Antibody Fv variants against the PAMR1 CUB domain

The target was the CUB domain of human inactive serine protease PAMR1.

Target sequence: CGQVLRAPKGQILLESYPLNAHCEWTIHAKPGFVIQLRFVMLSLEFDYMCQYDYVEVRDGDNRDGQIIKRVCGNERPAPIQSIGSSLHVLFHSDGSKNFDGFHAIYEEI

Starting Fv (heavy chain H: and light chain L:, each numbered sequentially; target residues take no prefix): VH: QVQLVESGGGVVRPGRSLRLSCAASGFTFSSYTMNWVRQAPGKGLEWVAYIRGPRGDKYYRDSVKGRFTISRDDSKNTLYLQMNSLRTEDTAVYYCARGLYWAGDSGTPGHALEVWGLGTTVTVSS VL: DIVMTQSPLSLSVTPGEPASISCRSSQSLVDSYGITFVDWYLQKPGHSPQLLIYLNSFRASGVPDRFSGSGSGTEYTLKISRVEAEDVGVYYCMQSVQTPYTFGQGTKLEIK

Computed backbone of the complex, before any changes:
Amino acid sequence: CGQVLRAPKGQILLESYPLNAHCEWTIHAKPGFVIQLRFVMLSLEFDYMCQYDYVEVRDGDNRDGQIIKRVCGNERPAPIQSIGSSLHVLFHSDGSKNFDGFHAIYEEI
Amino acid sequence: QVQLVESGGGVVRPGRSLRLSCAASGFTFSSYTMNWVRQAPGKGLEWVAYIRGPRGDKYYRDSVKGRFTISRDDSKNTLYLQMNSLRTEDTAVYYCARGLYWAGDSGTPGHALEVWGLGTTVTVSS
Amino acid sequence: DIVMTQSPLSLSVTPGEPASISCRSSQSLVDSYGITFVDWYLQKPGHSPQLLIYLNSFRASGVPDRFSGSGSGTEYTLKISRVEAEDVGVYYCMQSVQTPYTFGQGTKLEIK
């Protein structure tokens, strides 16, 4: 699961996620543009530290970029904006259950 | 293949009841918000109700509150609409519609109706 | 309730020419998280409605790229860059930012 996304807008949808999942998306905008990511829905296992099930959003196109936000639970974050022209989205799950995943949309701006 | 099939429509007199069913297949039914939408003869579309999950929120348009009950049985992949105290203005084709995704238990606004059934006709006349 | 007002209510188009349908809402359709909950549907004659555009500007699966949606706040537009015979039917906008969800009155598109 996961994908490289180059369209000027699109979505990331993960529903009924499996245990021990590891999914990565990389979003590329045109030079001179940044990416805004917004969550339409978030339904992950809550943990105060988001250690178990989480979505982690980083600037750049890989796992080595600066963390912008890590989220879990049911409360959607405010819109997330990249610093540069790429955004990396990582979904991780462990042995959790009874949660539905997430839906996010993105747009280059 | 994702499919929604409605049943239970018919002709009834005002004040009577009907129960509509929508049989779902080809997807994980429990993962989706389900809706009823109706269309009176020669008229536009009118949203009736939705239900988020077995324990999830139910919402109704004002004109059917207290008379209609939306419910689901996830073990049978079936959505229901119990329609009591029917009125002539309830005459319509009733569509079952699946939302784009489950919105969880709270707080999230609705979403697009991606999959529609063929509809079942309810006629309320004296 | 949010009122959705479509214009025009009827549209006659020569094949190959563009078409534009407007939808105006009585209040903003953008939620507190910046998501715009406007969808567009086509109901072909004798058929159930089908989703064309969701969340203002995202095409549903299988929808040709000649269909596009745009708009903000209370003003939204569905455009067809080149109308084809299979595009005949009634187009509806719908808001789902708050209950009750509401549709516009519909716009009937016909071929000249």
């Amino acid at each position: 699961c996961g994908q490289v996304l180059r369209a000027p807008k699109g979505q990331i949808l993960l529903e009924s996620y499996p245990l021990n999942a590891h999914c990565e998306w990389t979003i590329h905008a045109k030079p001179g543009f940044v990416i805004q990511l917004r969550f339409v829905m978030l339904s992950l296992e809550f943990d105060y530290m988001c250690q178990y099930d989480y979505v982690e959003v980083r600037d750049g196109d890989n796992r080595d970029g600066q963390i912008i936000k890590r989220v879990c639970g049911n409360e959607r974050p405010a819109p997330i904006q990249s610093i540069g022209s790429s955004l990396h989205v990582l979904f991780h799950s462990d042995g959790s259950k009874n949660f539905d995943g997430f839906h996010a949309i993105y747009e280059e701006i | 293949q994702v499919q929604l099939v409605e049943s239970g429509g018919g002709v009834v007199r005002p004040g009577r009841s009907l129960r509509l069913s929508c049989a779902a297949s080809g997807f994980t039914f429990s993962s989706y918000t389900m809706n009823w939408v109706r269309q009176a003869p020669g008229k536009g579309l009118e949203w009736v109700a939705y239900i988020r999950g077995p324990r999830g929120d139910k919402y109704y348009r004002d004109s059917v509150k207290g008379r209609f009950t939306i419910s689901r049985d996830d073990s049978k992949n079936t959505l229901y609409l119990q329609m009591n105290s029917l009125r002539t203005e309830d005459t319509a084709v009733y569509y079952c519609a699946r939302g784009l995704y489950w919105a969880g238990d709270s707080g999230t606004p609705g979403h697009a109706l991606e999959v529609w059934g063929l509809g079942t006709t309810v006629t309320v006349s004296s | 309730d949010i009122v959705m007002t479509q214009s025009p209510l009827s549209l006659s188009v020569t094949p190959g020419e563009p078409a534009s349908i407007s939808c105006r809402s009585s209040q903003s359709l953008v939620d507190s998280y910046g998501i715009t909950f406007v969808d567009w549907y086509l109901q072909k004659p004798g058929h159930s409605p089908q989703l064309l555009i969701y969340l203002n500007s995202f095409r549903a699966s299988g929808v040709p790229d000649r269909f596009s949606g745009s708009g903000s706040g209370t003003e939204y537009t569905l455009k067809i860059s080149r109308v084809e015979a299979e595009d005949v039917g009634v187009y509806y906008c719908m808001q789902s930012v708050q209950t009750p969800y509401t549709f516009g009155q519909g716009t009937k598109l016909e071929i000249k």

All structures and outcomes here were computed rather than measured, so every effect on binding is a prediction.

1. The first candidate carried H:P109E in CDR-H3, where the proline only grazed the target's Arg76. It ranked about level with the start, which remained the running best. The glutamate found no steady partner and the pose shifted: L:Tyr33 reached Ala78 and Pro79, and L:Leu55 replaced L:Ile35 against Ile105.

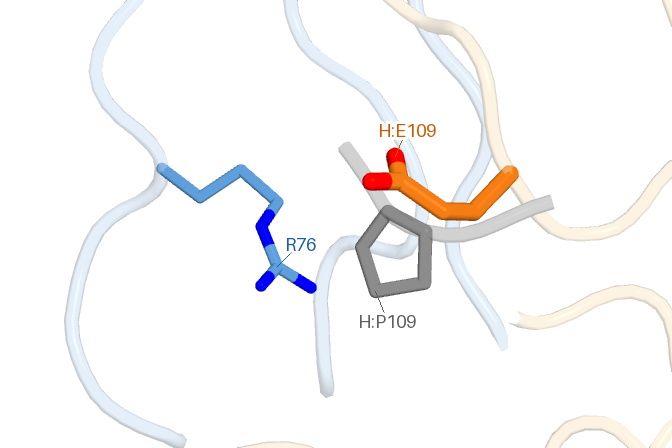
H:P109E beside Arg76, with the old side chain in gray, the new one in orange and target residues in blue. Dashes in these pictures mark polar contacts in a single prediction; only those that persist from model to model count as bonds in the text.

2. L:I35W replaced a CDR-L1 isoleucine that lay against Arg38, Val40 and Ile105 on the target's strands. The mutation was predicted to weaken binding greatly and was dropped. No reliable pose emerged, but an indole was probably too bulky for this space.

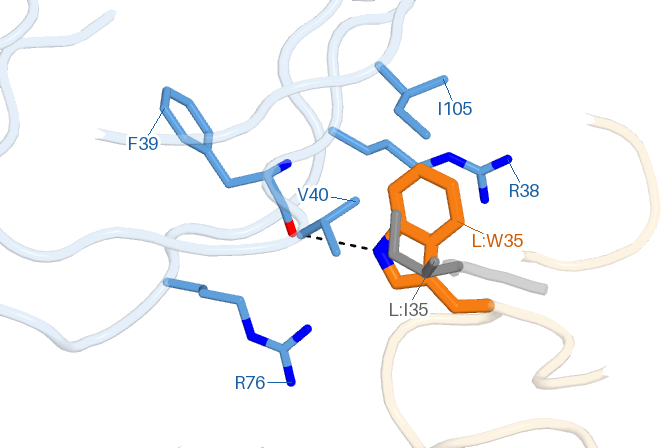
L:I35W with Arg38, Val40 and Ile105.

3. In CDR-L2, L:F58H changed a ring that covered Lys9, Gly10 and Ile105. This candidate ranked far worse than the running best. Its placement was uncertain; the smaller, more polar imidazole may have been a poor match for a surface that suited phenylalanine.

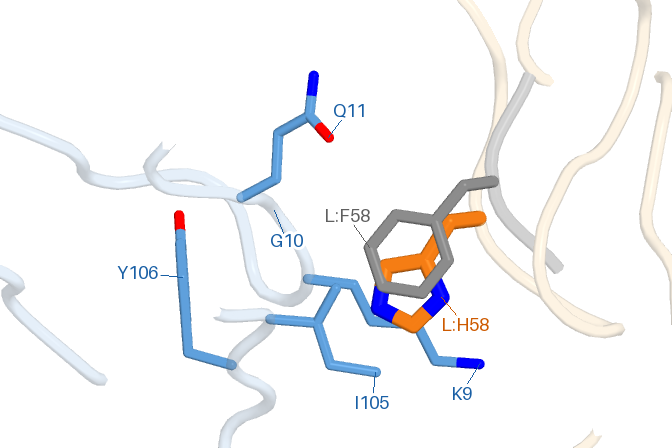
L:F58H near Lys9, Gly10 and Ile105.

4. L:F58N exchanged the same phenylalanine, over Lys9, Gly10 and Ile105, for a short amide. The predicted effect was strongly negative, again without a trustworthy pose. Together, the two substitutions suggested a need for a broad, nonpolar side chain here.

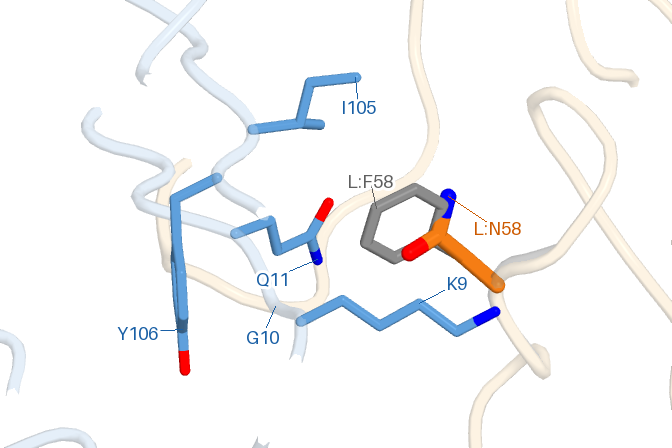
L:F58N laid onto the earlier design's pose, near Lys9, Gly10 and Ile105.

5. L:Y33D put an acid in place of the CDR-L1 tyrosine that rested on Arg76 and Pro77. It was predicted to impair binding, and the complex could not be modelled with confidence. Any attraction to Arg76 presumably failed to make up for the ring's packing against this target loop.

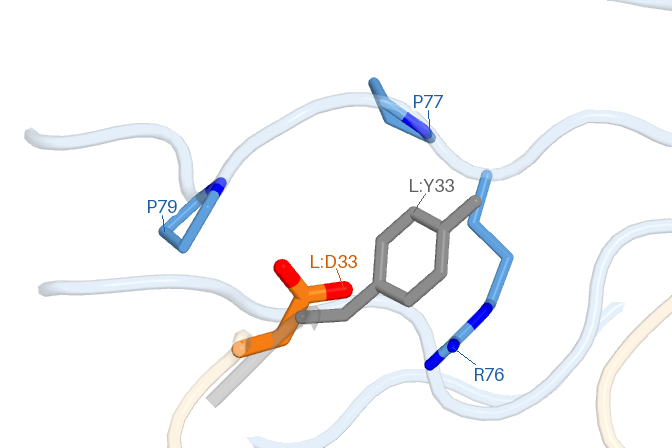
L:Y33D beside Arg76, Pro77 and Pro79.

6. With L:I35F, a phenyl ring took over from the isoleucine touching Arg38, Val40 and Ile105. The candidate ranked worse. Its pose was unsettled, but a smaller penalty than tryptophan's was consistent with limited room at this site.

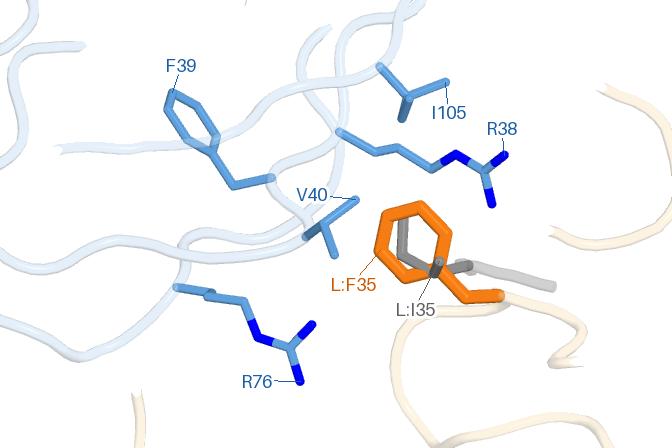
L:I35F with Arg38, Val40 and Ile105.

7. L:I35E brought a carboxylate to the same contact with Arg38, Val40 and Ile105. Predicted binding weakened, leaving the start as the running best. There was no dependable pose to inspect, though burying a charge against valine and isoleucine likely cost more than Arg38 could repay.

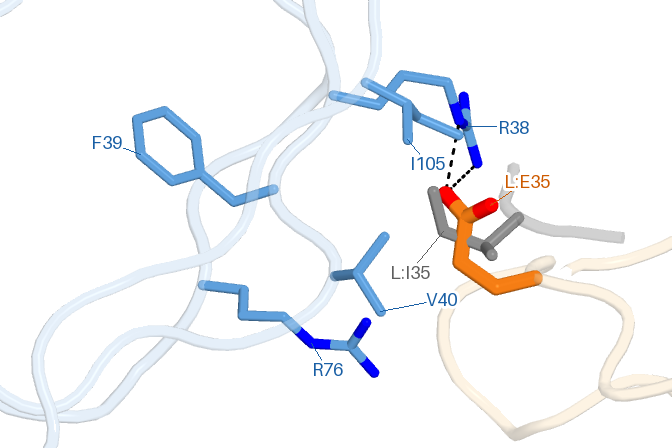
L:I35E with Arg38, Val40 and Ile105.

8. H:G107E added a side chain at a CDR-H3 glycine that had no steady contact with the target. The predicted effect was positive, and this candidate became the running best. The glutamate made no steady contact either, although L:Ile35 now also touched Phe39. The contacts did not readily explain the gain; restricting the loop's flexibility was one possibility.

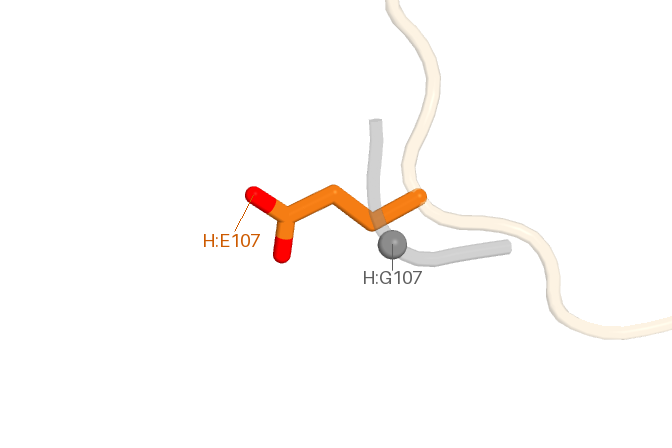
H:G107E, with no target residue close enough to be drawn.

9. In CDR-H2, H:P54R replaced a proline that lacked any persistent target partner. The modelled interface improved, and the mutation was carried forward with H:G107E. The arginine lay against Asp100 and formed a salt bridge with it. Its length and positive charge probably let it engage an acid that proline could not reach.

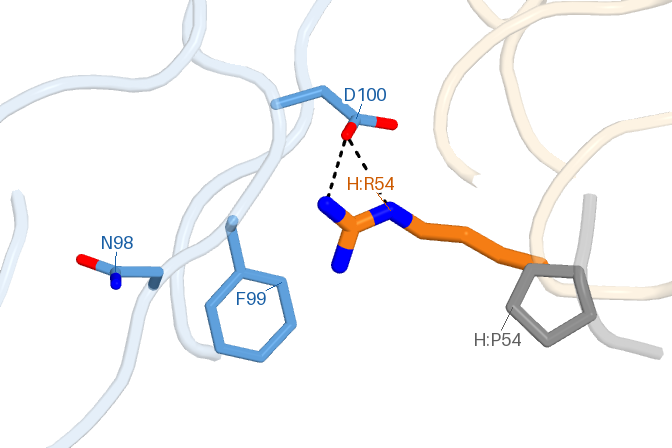
H:P54R near Asn98, Phe99 and Asp100, with the old binder laid onto the new pose.

10. L:D31S substituted serine for the CDR-L1 aspartate that formed a salt bridge with Arg76. It ranked worse than the running best. Serine held no steady contact, and H:Asp105 paired with Arg76 instead, while L:Phe58 lost a contact with Gln11. The substitute bridge apparently did not fully compensate.

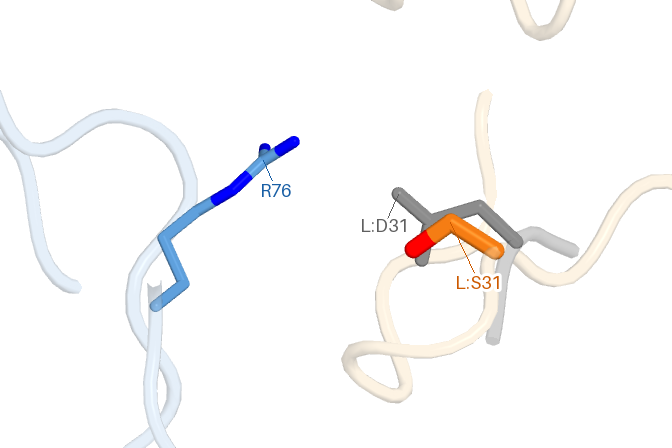
L:D31S beside Arg76.

11. H:Y32L altered a CDR-H1 tyrosine that was hydrogen-bonded to Glu15. Predicted binding was essentially unchanged, and the mutation was not kept. Leucine made no lasting contact, while the H:Asp105 backbone gained a hydrogen bond to Asn74. Either the tyrosine's bond contributed little or the new one offset its loss.

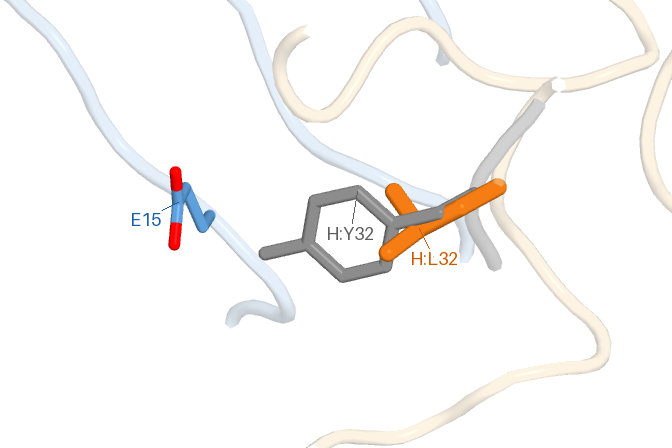
H:Y32L beside Glu15.

12. L:Y33Q placed a neutral amide where the tyrosine, in the running best, leaned on Arg76. The modelled interface deteriorated. Glutamine still touched Arg76, but L:Ile35 lost Phe39 and Ile105, and L:Phe58 lost Gln11. Taken with the aspartate result, this suggested that the ring helped seat the neighbouring light-chain contacts.

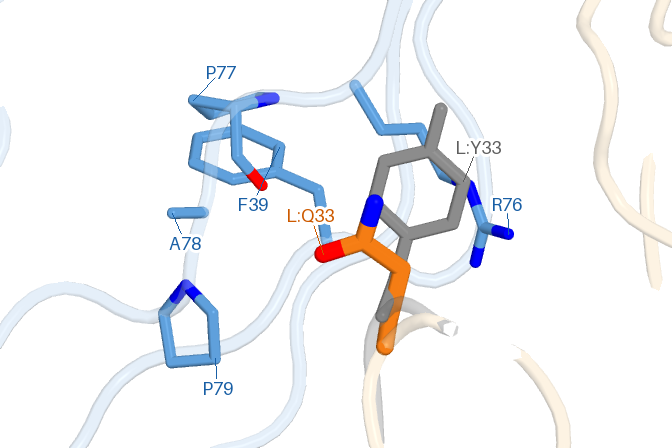
L:Y33Q near Phe39, Arg76 and Pro77.

13. H:W102G removed a CDR-H3 indole that pressed against Asp100. This was predicted to strengthen binding greatly, and the candidate became the running best. Glycine only brushed Met41 and Asp100, but the backbones of H:Gly104 and H:Asp105 gained hydrogen bonds to Asp100 and Asn74, respectively, and H:Tyr101 reached Leu13. The backbone bond from L:Gly34 to Arg38 was lost. Less bulk, or glycine's conformational freedom, probably allowed CDR-H3 to settle onto the target.

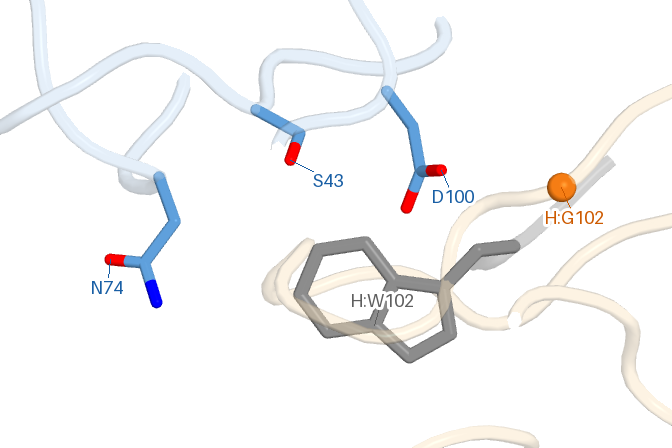
H:W102G near Ser43, Asn74 and Asp100.

14. L:D31R reversed the charge of the aspartate paired with Arg76. The predicted effect was large and negative. The new arginine had no steady partner, and H:Asp105 and H:Glu107 lost their backbone bonds to Asn74, although new contacts included a hydrogen bond from L:Ser32 to Arg76. Losing the salt bridge was the likely cause, perhaps compounded by repulsion.

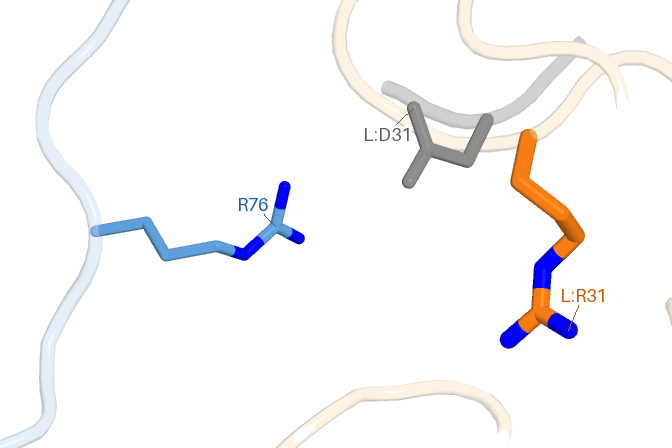
L:D31R beside Arg76.

15. L:D31G removed the side chain from that same partner of Arg76. The candidate ranked far worse. Glycine made no stable contact, and despite some gains elsewhere, the H:Tyr101 bond to His103, the H:Ser106 contact with Met41 and the H:Glu107 bond to Asn74 disappeared. All three replacements at this position thus pointed to the missing carboxylate.

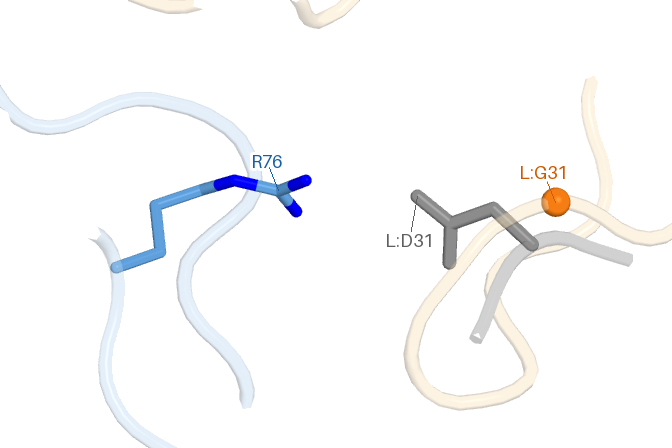
L:D31G beside Arg76.

16. L:Y54P changed a framework tyrosine that was hydrogen-bonded to Gln11. It was predicted to impair binding and was set aside. Proline had no steady target contact, and CDR-H3 lost contacts with Asp100, Met41 and Asn74, while L:Tyr33 picked up Ala78 and Pro79. Beyond removing a hydrogen bond, proline may have disturbed the support for CDR-H3.

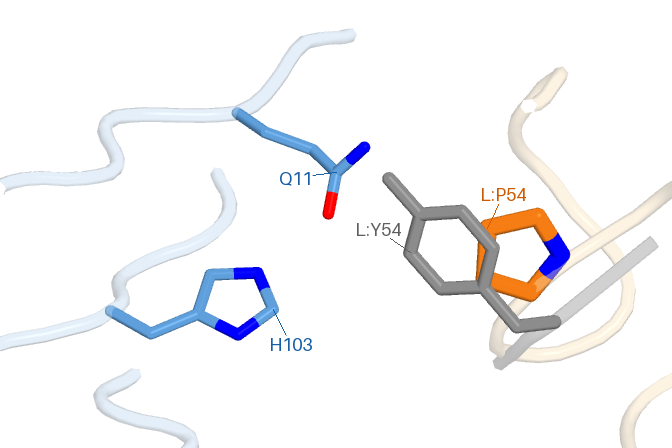
L:Y54P near Gln11 and His103.

17. H:G102L put a branched side chain on the glycine that skimmed Met41 and Asp100. The modelled interface deteriorated sharply, so glycine stayed. Leucine touched Glu15 and Asp100 and bonded to Glu15 through its backbone, and L:Gly34 regained its bond to Arg38. However, the hydrogen bonds from H:Tyr101 to His103, H:Glu107 to Asn74 and L:Tyr33 to Arg38 were lost. As with tryptophan, local packing seemed to come at the expense of the wider loop's fit.

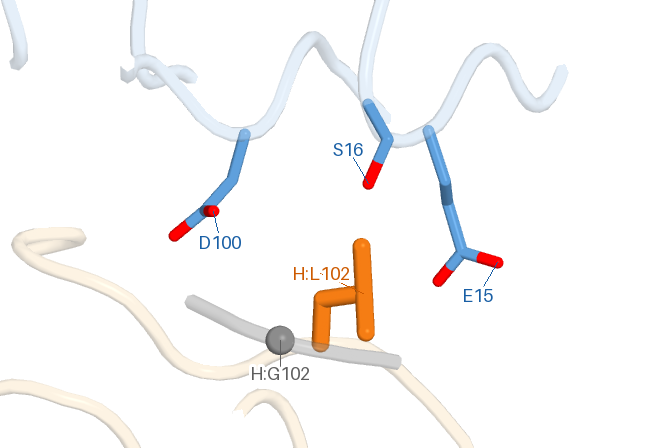
H:G102L near Glu15, Ser16 and Asp100.

The best design overall was candidate 13, which combined H:G107E, H:P54R and H:W102G. It ranked far better than the start, and its interface was modelled with confidence.

Final sequence: VH: QVQLVESGGGVVRPGRSLRLSCAASGFTFSSYTMNWVRQAPGKGLEWVAYIRGRRGDKYYRDSVKGRFTISRDDSKNTLYLQMNSLRTEDTAVYYCARGLYGAGDSETPGHALEVWGLGTTVTVSS VL: DIVMTQSPLSLSVTPGEPASISCRSSQSLVDSYGITFVDWYLQKPGHSPQLLIYLNSFRASGVPDRFSGSGSGTEYTLKISRVEAEDVGVYYCMQSVQTPYTFGQGTKLEIK

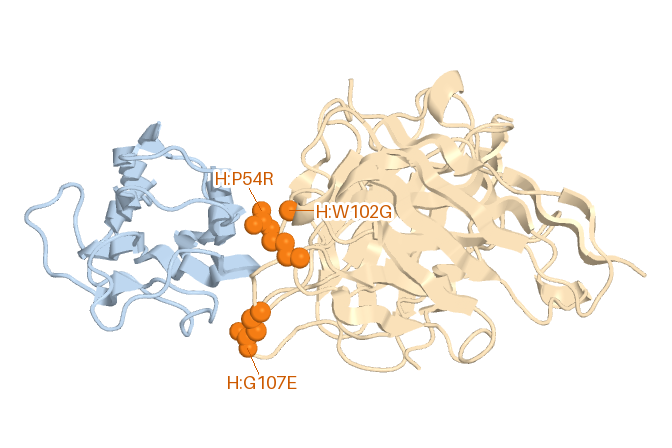
The whole final complex, with the target in pale blue, the binder in pale orange and side chains that differ from the start as orange spheres.

On the light chain, the predictions favored well-fitted nonpolar side chains against the target's strands: a compact L:Ile35 on Arg38, Val40 and Ile105, and an aromatic L:Phe58 across Lys9, Gly10, Gln11 and Ile105. Arg76 was best served by an acid at L:Asp31 together with the ring of L:Tyr33, while L:Tyr54 supplied a hydrogen bond to Gln11.

On the heavy chain, they favored a long cation, H:Arg54, reaching Asp100 and the Asn98 backbone, and a glycine at H:102. In that setting H:Tyr101 covered Leu13, Glu15, Met41 and His103, and the stretch from H:Gly104 to H:Thr108 formed hydrogen bonds with Asp100, Asn74, Leu42 and Val40. Glutamate was preferred to glycine at H:107, with no clear role for its charge. The changes to avoid, by these predictions, were aromatic bulk or an acid at L:Ile35, smaller polar residues at L:Tyr33 or L:Phe58, loss of the L:Asp31 carboxylate, proline at L:Tyr54 and a large side chain at H:Gly102.